Biochemist: The target is a bacterial toxin YdaT domain-containing protein.

Target sequence: MEQQIQALKAEVLAWATERGQEYVAIEISRMFFLLNEDIGSVHLHKIEDEEGNADWKSIYNNRQQLFRWLRGDSKASLRNVLALSSAIKAALPAERRARVNGETINYLVSIASKEFAAAISSVLLDDGDMSQRISGAVAALHAIRPHHHRLTTV

Starting nanobody, numbered sequentially along the chain: QVQLQESGGGLVQAGGSLRLSCAASRSNSTLFRTNWYRQPPGMQRELVATILSVYLEKYADSVKGRFTISRDRARNTVYLQMNSLKPEDTGVYYCNAAVFYTDGPDNYEYWGQGTQVTVSS

Modelled complex:
């Protein structure tokens, strides 16, 4: 449990380094409310007003609160991260979520399959996306290679 | 500077489908309230669909059941899927959104330049 929470924290912190803490806080907040988790033990502020505009104070407060917990190692910080774990997983990019769940190769194979199917469809329909779809399929196949050589067939 | 870019317009036969996209030019920005408007030839611009950040969706009566607004968080893009298109759906479609970005102004609202949708009978 604690080891799984540390892996989740590590992926969120790396995500924040890439995209910024405010972006990450916004996405986790969106998932928190989409999943109706505001009735649980942890509370985040709504990040938009009734007209759909950004609530800057709430975004700032959610960011401060979330990253305090993610950097902390206290029992309270770990409990709060655990309580947010569903929202955090839903917010994470699919590749990072797959790493947290131990499913990296399955994710990469599924992407390659999807991109291959899209490339085939583009060729068959003679649409304007053919070159882009082919490039995407090639990139997805290449991404599998570093993980493939050590897998047993299952 | 933030700019909204619409894409996906074009010519389609009645009964066909198109998917419009709206994205902000700045990668560290986030679209909040996002609207699709359309302007038929010789008429005033009218609201077609709205999506809030928490995925509450609203539609004009004339497009309910045929159009779907949706958000792709990973691409920071809002879509308008238009099915069962009719000649009456012809017009220029505009994206309008509230955009948040670091050090950006509060209450800032952006418009795209529009994309033409033409539905032939």

Structural biologist: The structures and binding effects here are all predictions, so experiments might show something different.

Biochemist: Is F100V, in the binder's CDR3, tolerated without loss of affinity?

Structural biologist: No, predicted affinity falls sharply. F100 rests against target E22, I26, A54, W56 and I59, and with valine no reliable binding pose emerges. The smaller side chain probably cannot fill this largely hydrophobic patch. F100 stays.

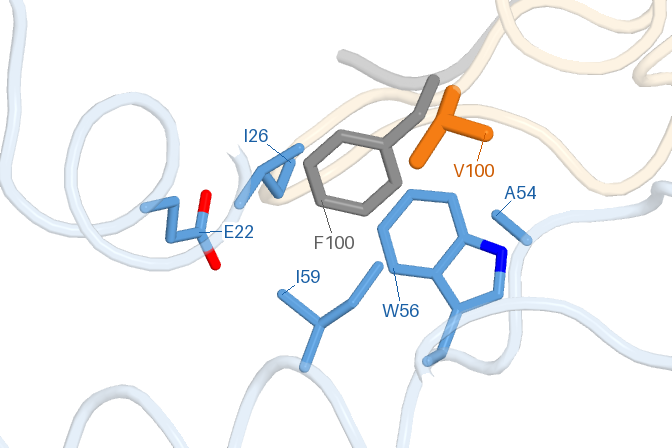
F100V laid onto the earlier design's pose, with the old side chain gray, the new one orange and target E22, I26, A54, W56 and I59 blue. Here and below, any dashes link polar atoms that lie close in one sampled model; the description keeps to bonds found in a majority of the models.

Biochemist: Is it a worse binder after L52S in CDR2?

Structural biologist: No, it is predicted to bind better. Both residues only graze target E48 and G52, while binder F100 trades target A54 for Y60. These contacts don't clearly explain the gain. L52S enters the working design.

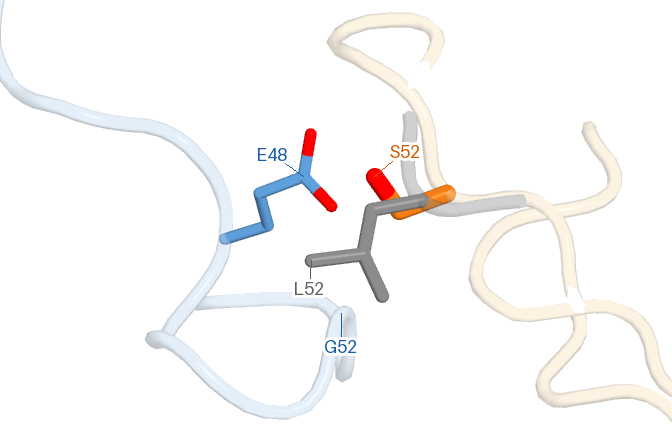
L52S beside target E48 and G52.

Biochemist: How does R33S, in CDR1, bind compared with the working design?

Structural biologist: Far more weakly, by prediction. Arginine lies against target G52 and hydrogen-bonds to N53 and the backbone of E51 and G52. The serine design has no dependable pose, suggesting that arginine helps anchor this loop. R33 stays.

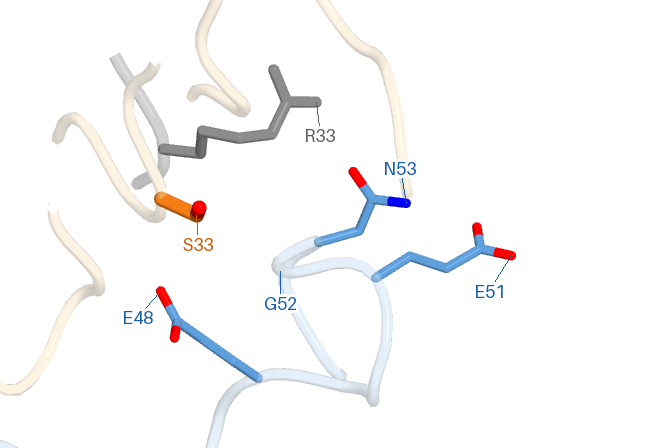
R33S beside target E48, E51, G52 and N53.

Biochemist: With F100K in the binder, is the complex more or less stable?

Structural biologist: Much less stable, as modelled. Phenylalanine contacts target E22, I26, W56, I59 and Y60, whereas the lysine design cannot be placed with confidence. Like valine, lysine presumably lacks the broad nonpolar face this patch suits. The swap is dropped.

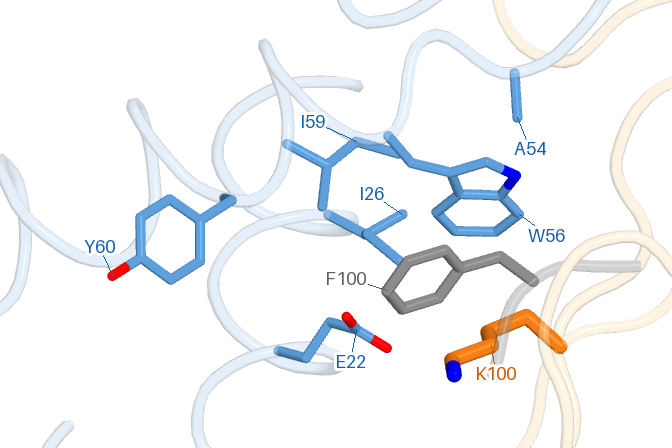
F100K among target E22, I26, A54, W56, I59 and Y60.

Biochemist: After N28D in CDR1 and S53L in CDR2, does it bind more or less avidly?

Structural biologist: More avidly, the prediction suggests. Binder N28 has no steady contact, while aspartate brushes target R19 and Y23. Leucine gives up serine's hydrogen bond to target R30 but still leans on it, reaches I47 and makes a backbone hydrogen bond to E48. The added nonpolar contact may help, though neither swap can be credited alone. Both join the working design.

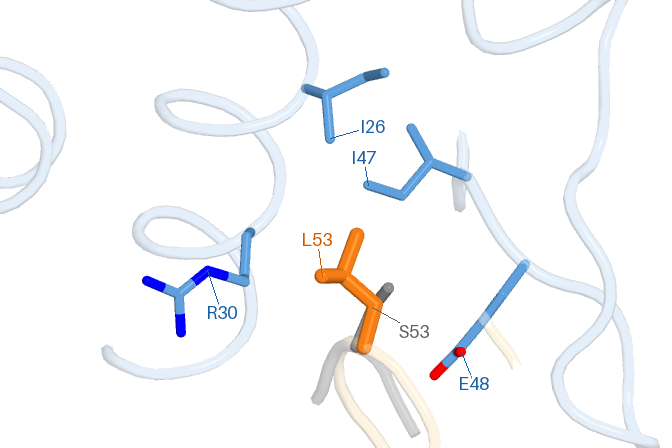
S53L beside target I26, R30, I47 and E48.

Biochemist: Are L53F in CDR2 and N107W in CDR3 tolerated together?

Structural biologist: No, much of the predicted affinity is lost. Phenylalanine keeps leucine's contacts and adds target I26. Tryptophan only skims target W56, where asparagine also skims N53 and A54. Binder T30 and F32 lose target I26 and I47 respectively, so the added bulk may displace CDR1. Neither swap is kept.

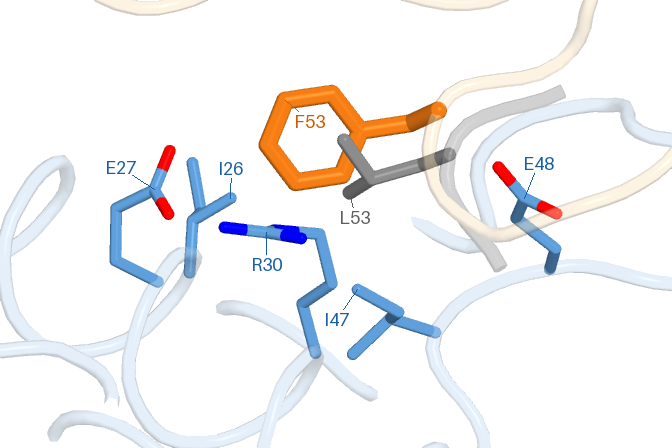
L53F beside target I26, E27, R30, I47 and E48.

Biochemist: Does Y101H in CDR3 make it a worse binder?

Structural biologist: No, computed binding is about the same. Either ring makes only glancing contact with target W56, so probably little depends on it. The working design is unchanged.

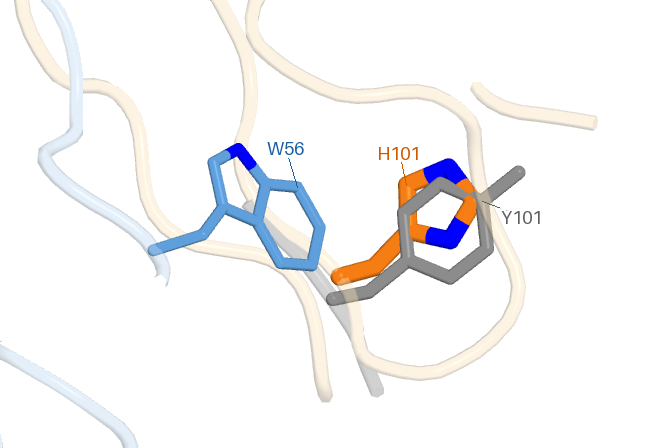
Y101H beside target W56.

Biochemist: Describe how it binds with T30I in CDR1 and G104S in CDR3.

Structural biologist: Much as the working design does, by prediction. Isoleucine extends threonine's contact with target I26 to Y23 and E27, while serine loses glycine's faint touch on W56. Binder F32 lets go of target I47, E48 and N53, so gains and losses may cancel. The pair is set aside.

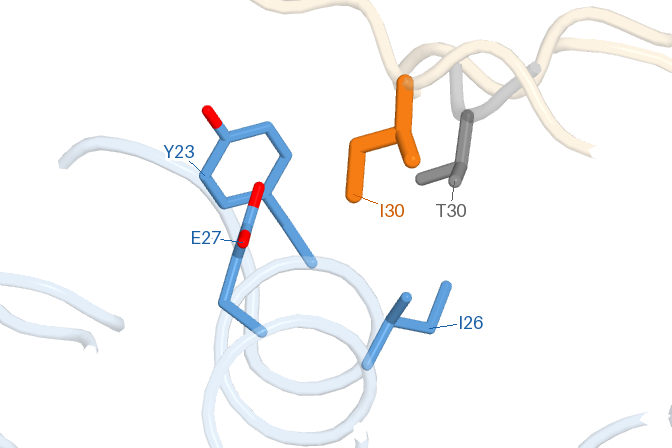
T30I beside target Y23, I26 and E27.

Biochemist: Would R33N make the complex more or less stable?

Structural biologist: Less stable, as computed. Asparagine keeps arginine's packing and backbone hydrogen bond with target G52, and even adds a bond to the E51 backbone. Binder V54 loses target R30, but the local contacts don't explain the decline. R33 remains.

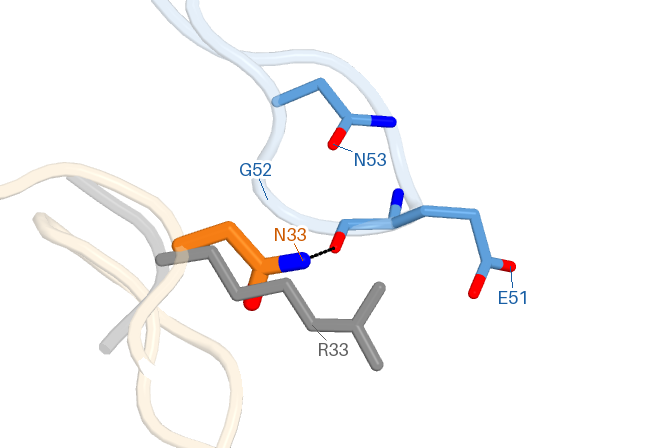
R33N beside target E51, G52 and N53.

Biochemist: After R33H, with D106Y in CDR3, is binding more or less avid?

Structural biologist: Far less avid, according to the prediction. Histidine only grazes target G52 and N53, losing the backbone hydrogen bond to G52. Tyrosine lies against target W56 and Y60 but forfeits aspartate's hydrogen bond to W56. Either loss could matter, and both swaps are dropped.

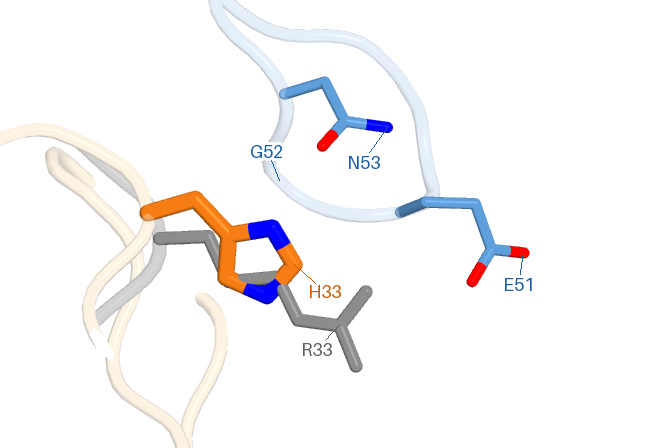
R33H beside target E51, G52 and N53.

Biochemist: Does CDR1 tolerate S27M with R33T?

Structural biologist: No, predicted affinity drops steeply. Methionine loses serine's backbone hydrogen bond to target R19, while threonine still touches and hydrogen-bonds to G52. Binder T30 and F100 also lose target I26 and I59 respectively. The blame can't be divided, and neither swap stays.

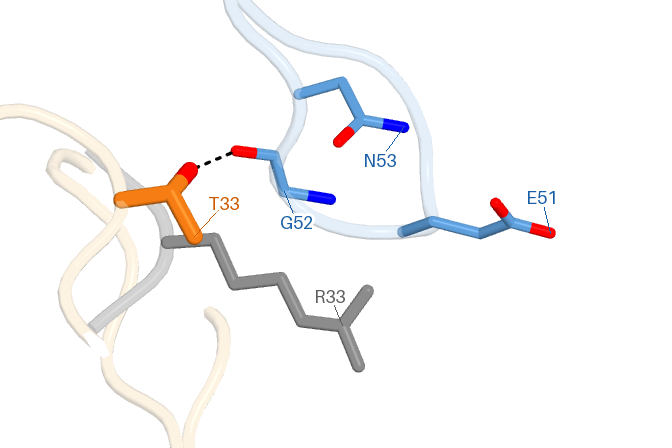
R33T beside target E51, G52 and N53.

Biochemist: Is it a worse binder with G104S alone?

Structural biologist: No, it is expected to bind about the same. Glycine's light contact with target W56 disappears. Binder N107 gains target N53 and A54, while binder T30 and F32 lose target I26, perhaps an even exchange. G104 stays.

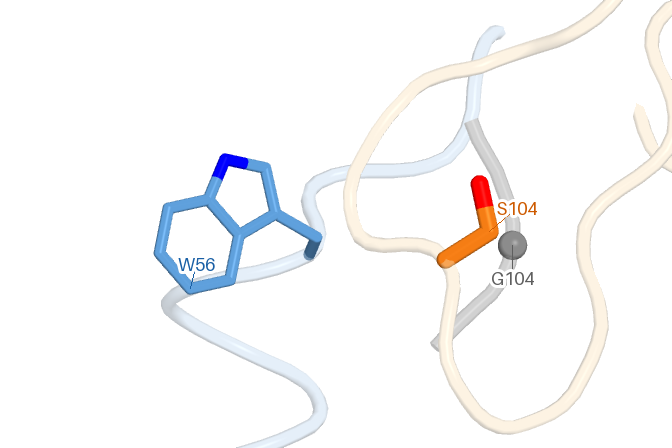
G104S beside target W56.

Biochemist: How does R33S bind when made in the current working design?

Structural biologist: Far more weakly, the prediction says. This time serine retains arginine's packing and backbone hydrogen bond with target G52, though binder D106 loses its bond to target W56. That hardly explains so large a drop. Arginine's positive charge may matter beside this acidic loop, and it is retained.

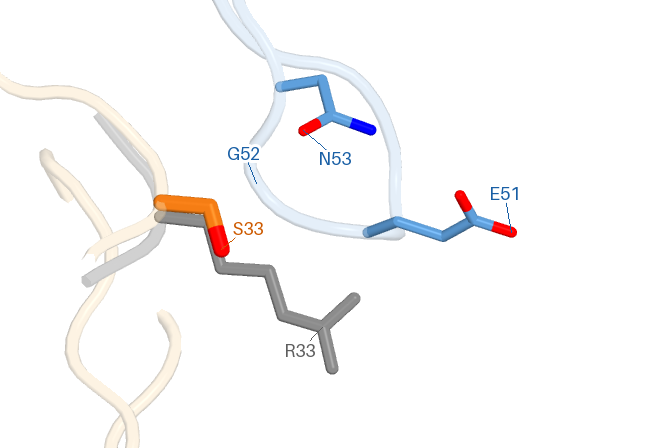
R33S beside target E51, G52 and N53.

Biochemist: With T30I in CDR1 and V54L in CDR2, is the complex more or less stable?

Structural biologist: More stable, as modelled. Isoleucine again adds target Y23 and E27 to I26. Leucine keeps valine's contacts with target R30, L34 and E48 and reaches F33 and K46 too. Binder F32 shifts from target I47 and E48 to W56. Since T30I makes little difference alongside G104S, leucine's longer reach is a plausible cause, but V54L isn't tested alone. Both enter the working design.

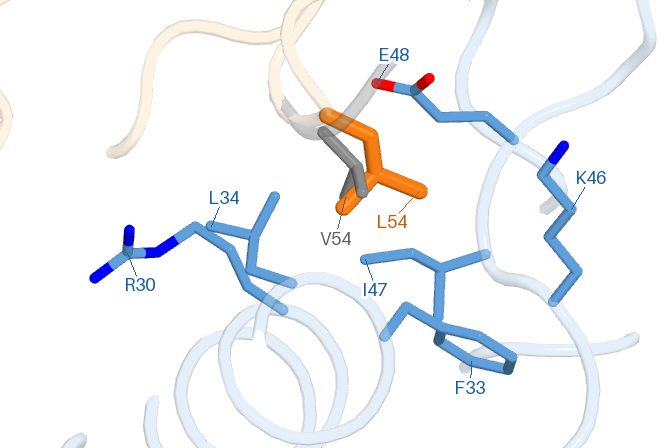
V54L among target R30, F33, L34, K46, I47 and E48.

Biochemist: After R33K and N107D, does it bind more or less avidly?

Structural biologist: Apparently neither; predicted binding looks unchanged. Like arginine here, lysine hydrogen-bonds to the target's E51 backbone and rests on G52, which fits a preference for a long, positive side chain. Aspartate keeps asparagine's hydrogen bond to target W56 without the packing. Neither is adopted.

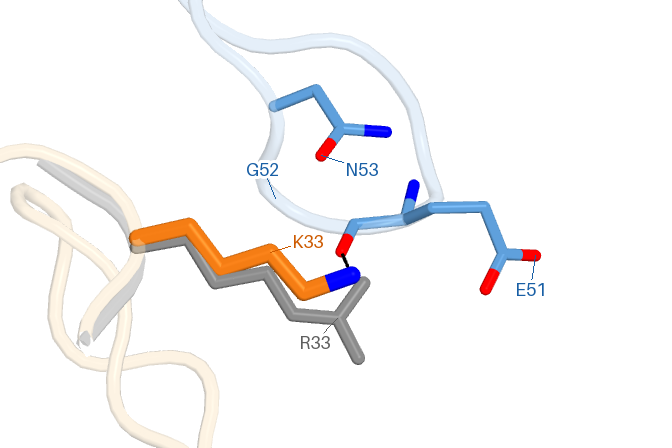
R33K beside target E51, G52 and N53.

Biochemist: Is S29V in CDR1, together with N107D, tolerated without loss of affinity?

Structural biologist: No, the computed loss is large. In the working design, S29 just brushes target Y23 and N107 bonds to and leans on target W56; with the swaps, no trustworthy pose is found. N107D is tolerated alongside R33K, so suspicion falls on S29V or the combination, though serine's slight contact doesn't say why. Both are dropped.

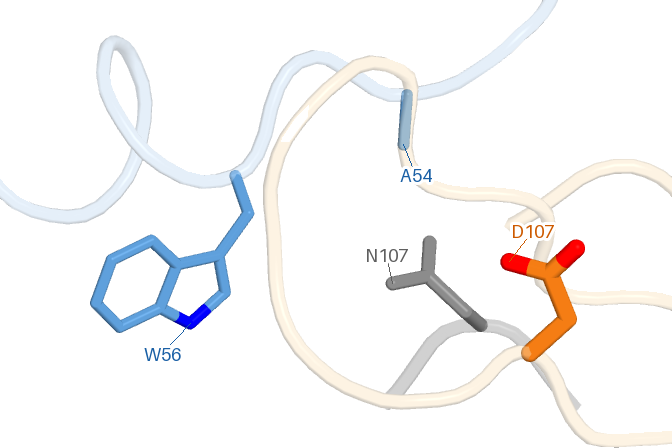
N107D beside target A54 and W56.

Biochemist: Is it a worse binder after R33V plus T102Y in CDR3?

Structural biologist: Yes, it is predicted to bind worse. Valine still meets target G52 but loses the hydrogen bond to the E51 backbone. Tyrosine loses threonine's bond to the target's R19 backbone and finds no steady partner. Either missing bond could contribute, and the working design stands.

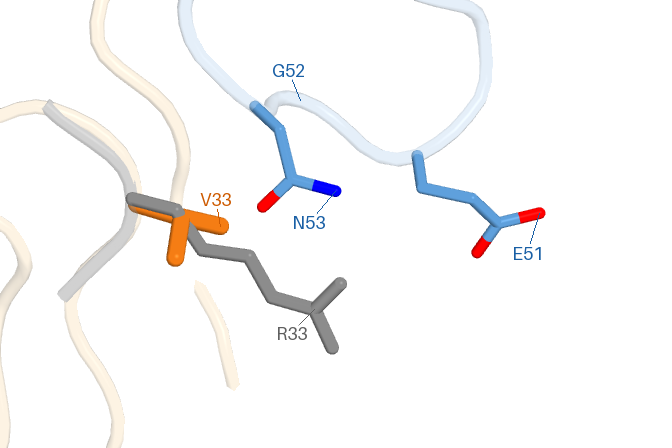
R33V beside target E51, G52 and N53.

Biochemist: Describe how it binds with S27Q and D28Y in CDR1.

Structural biologist: About as tightly as the working design, by prediction. Glutamine loses serine's light contacts with target R19 and Y23. Tyrosine keeps aspartate's packing against target R19, hydrogen-bonds to it and reaches Y23. The added contacts bring no evident net benefit, so neither swap is kept.

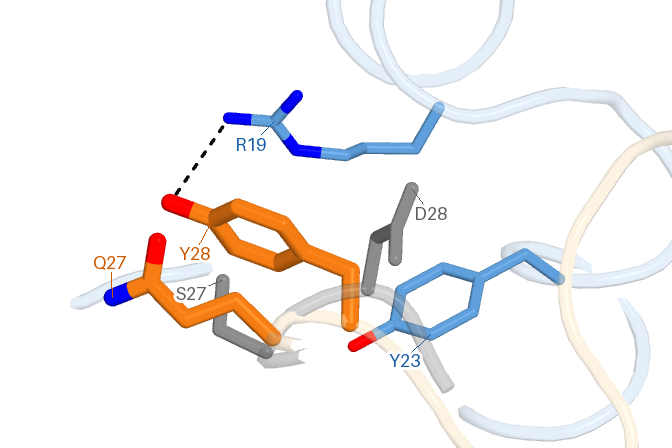
D28Y and S27Q beside target R19 and Y23.

Biochemist: Which design is best overall?

Structural biologist: The one carrying N28D, T30I, L52S, S53L and V54L. It is predicted to bind far better than the starting nanobody, with a confidently modelled interface.

Its sequence: QVQLQESGGGLVQAGGSLRLSCAASRSDSILFRTNWYRQPPGMQRELVATISLLYLEKYADSVKGRFTISRDRARNTVYLQMNSLKPEDTGVYYCNAAVFYTDGPDNYEYWGQGTQVTVSS

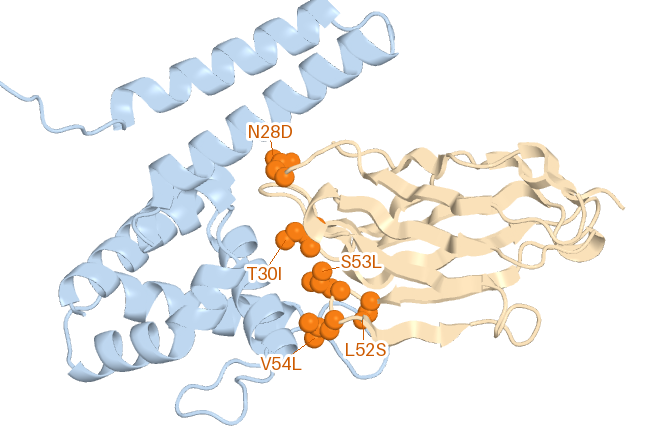
The whole final complex, with the target pale blue, the binder pale orange and side chains that differ from the start as orange spheres.

Biochemist: What does this target want from a binder?

Structural biologist: The predictions favor nonpolar side chains against its helices. Binder F100 and F32 set aromatic rings against target I26 and W56, with binder I30 alongside on target Y23, I26 and E27. In CDR2, they favor a small polar serine at 52 followed by two leucines, though each leucine arrives with another swap. Both lean on target R30 and make backbone hydrogen bonds to E48, and binder L54 extends to target F33 and L34.

Beside the target's acidic loop around E51, they favor a long, positive residue at binder position 33: arginine, or probably lysine. Polar contacts complete the modelled interface, with binder R73 forming a salt bridge to target E27, and binder T102, D106 and N107 hydrogen-bonding to the target's R19 backbone, Y60 and W56 respectively.

The predictions argue against valine or lysine at binder position 100 and shorter, uncharged residues at 33. Less certainly, they disfavor valine at 29 and bulky aromatics at 53 and 107 together. Extra contacts alone do not guarantee better predicted binding.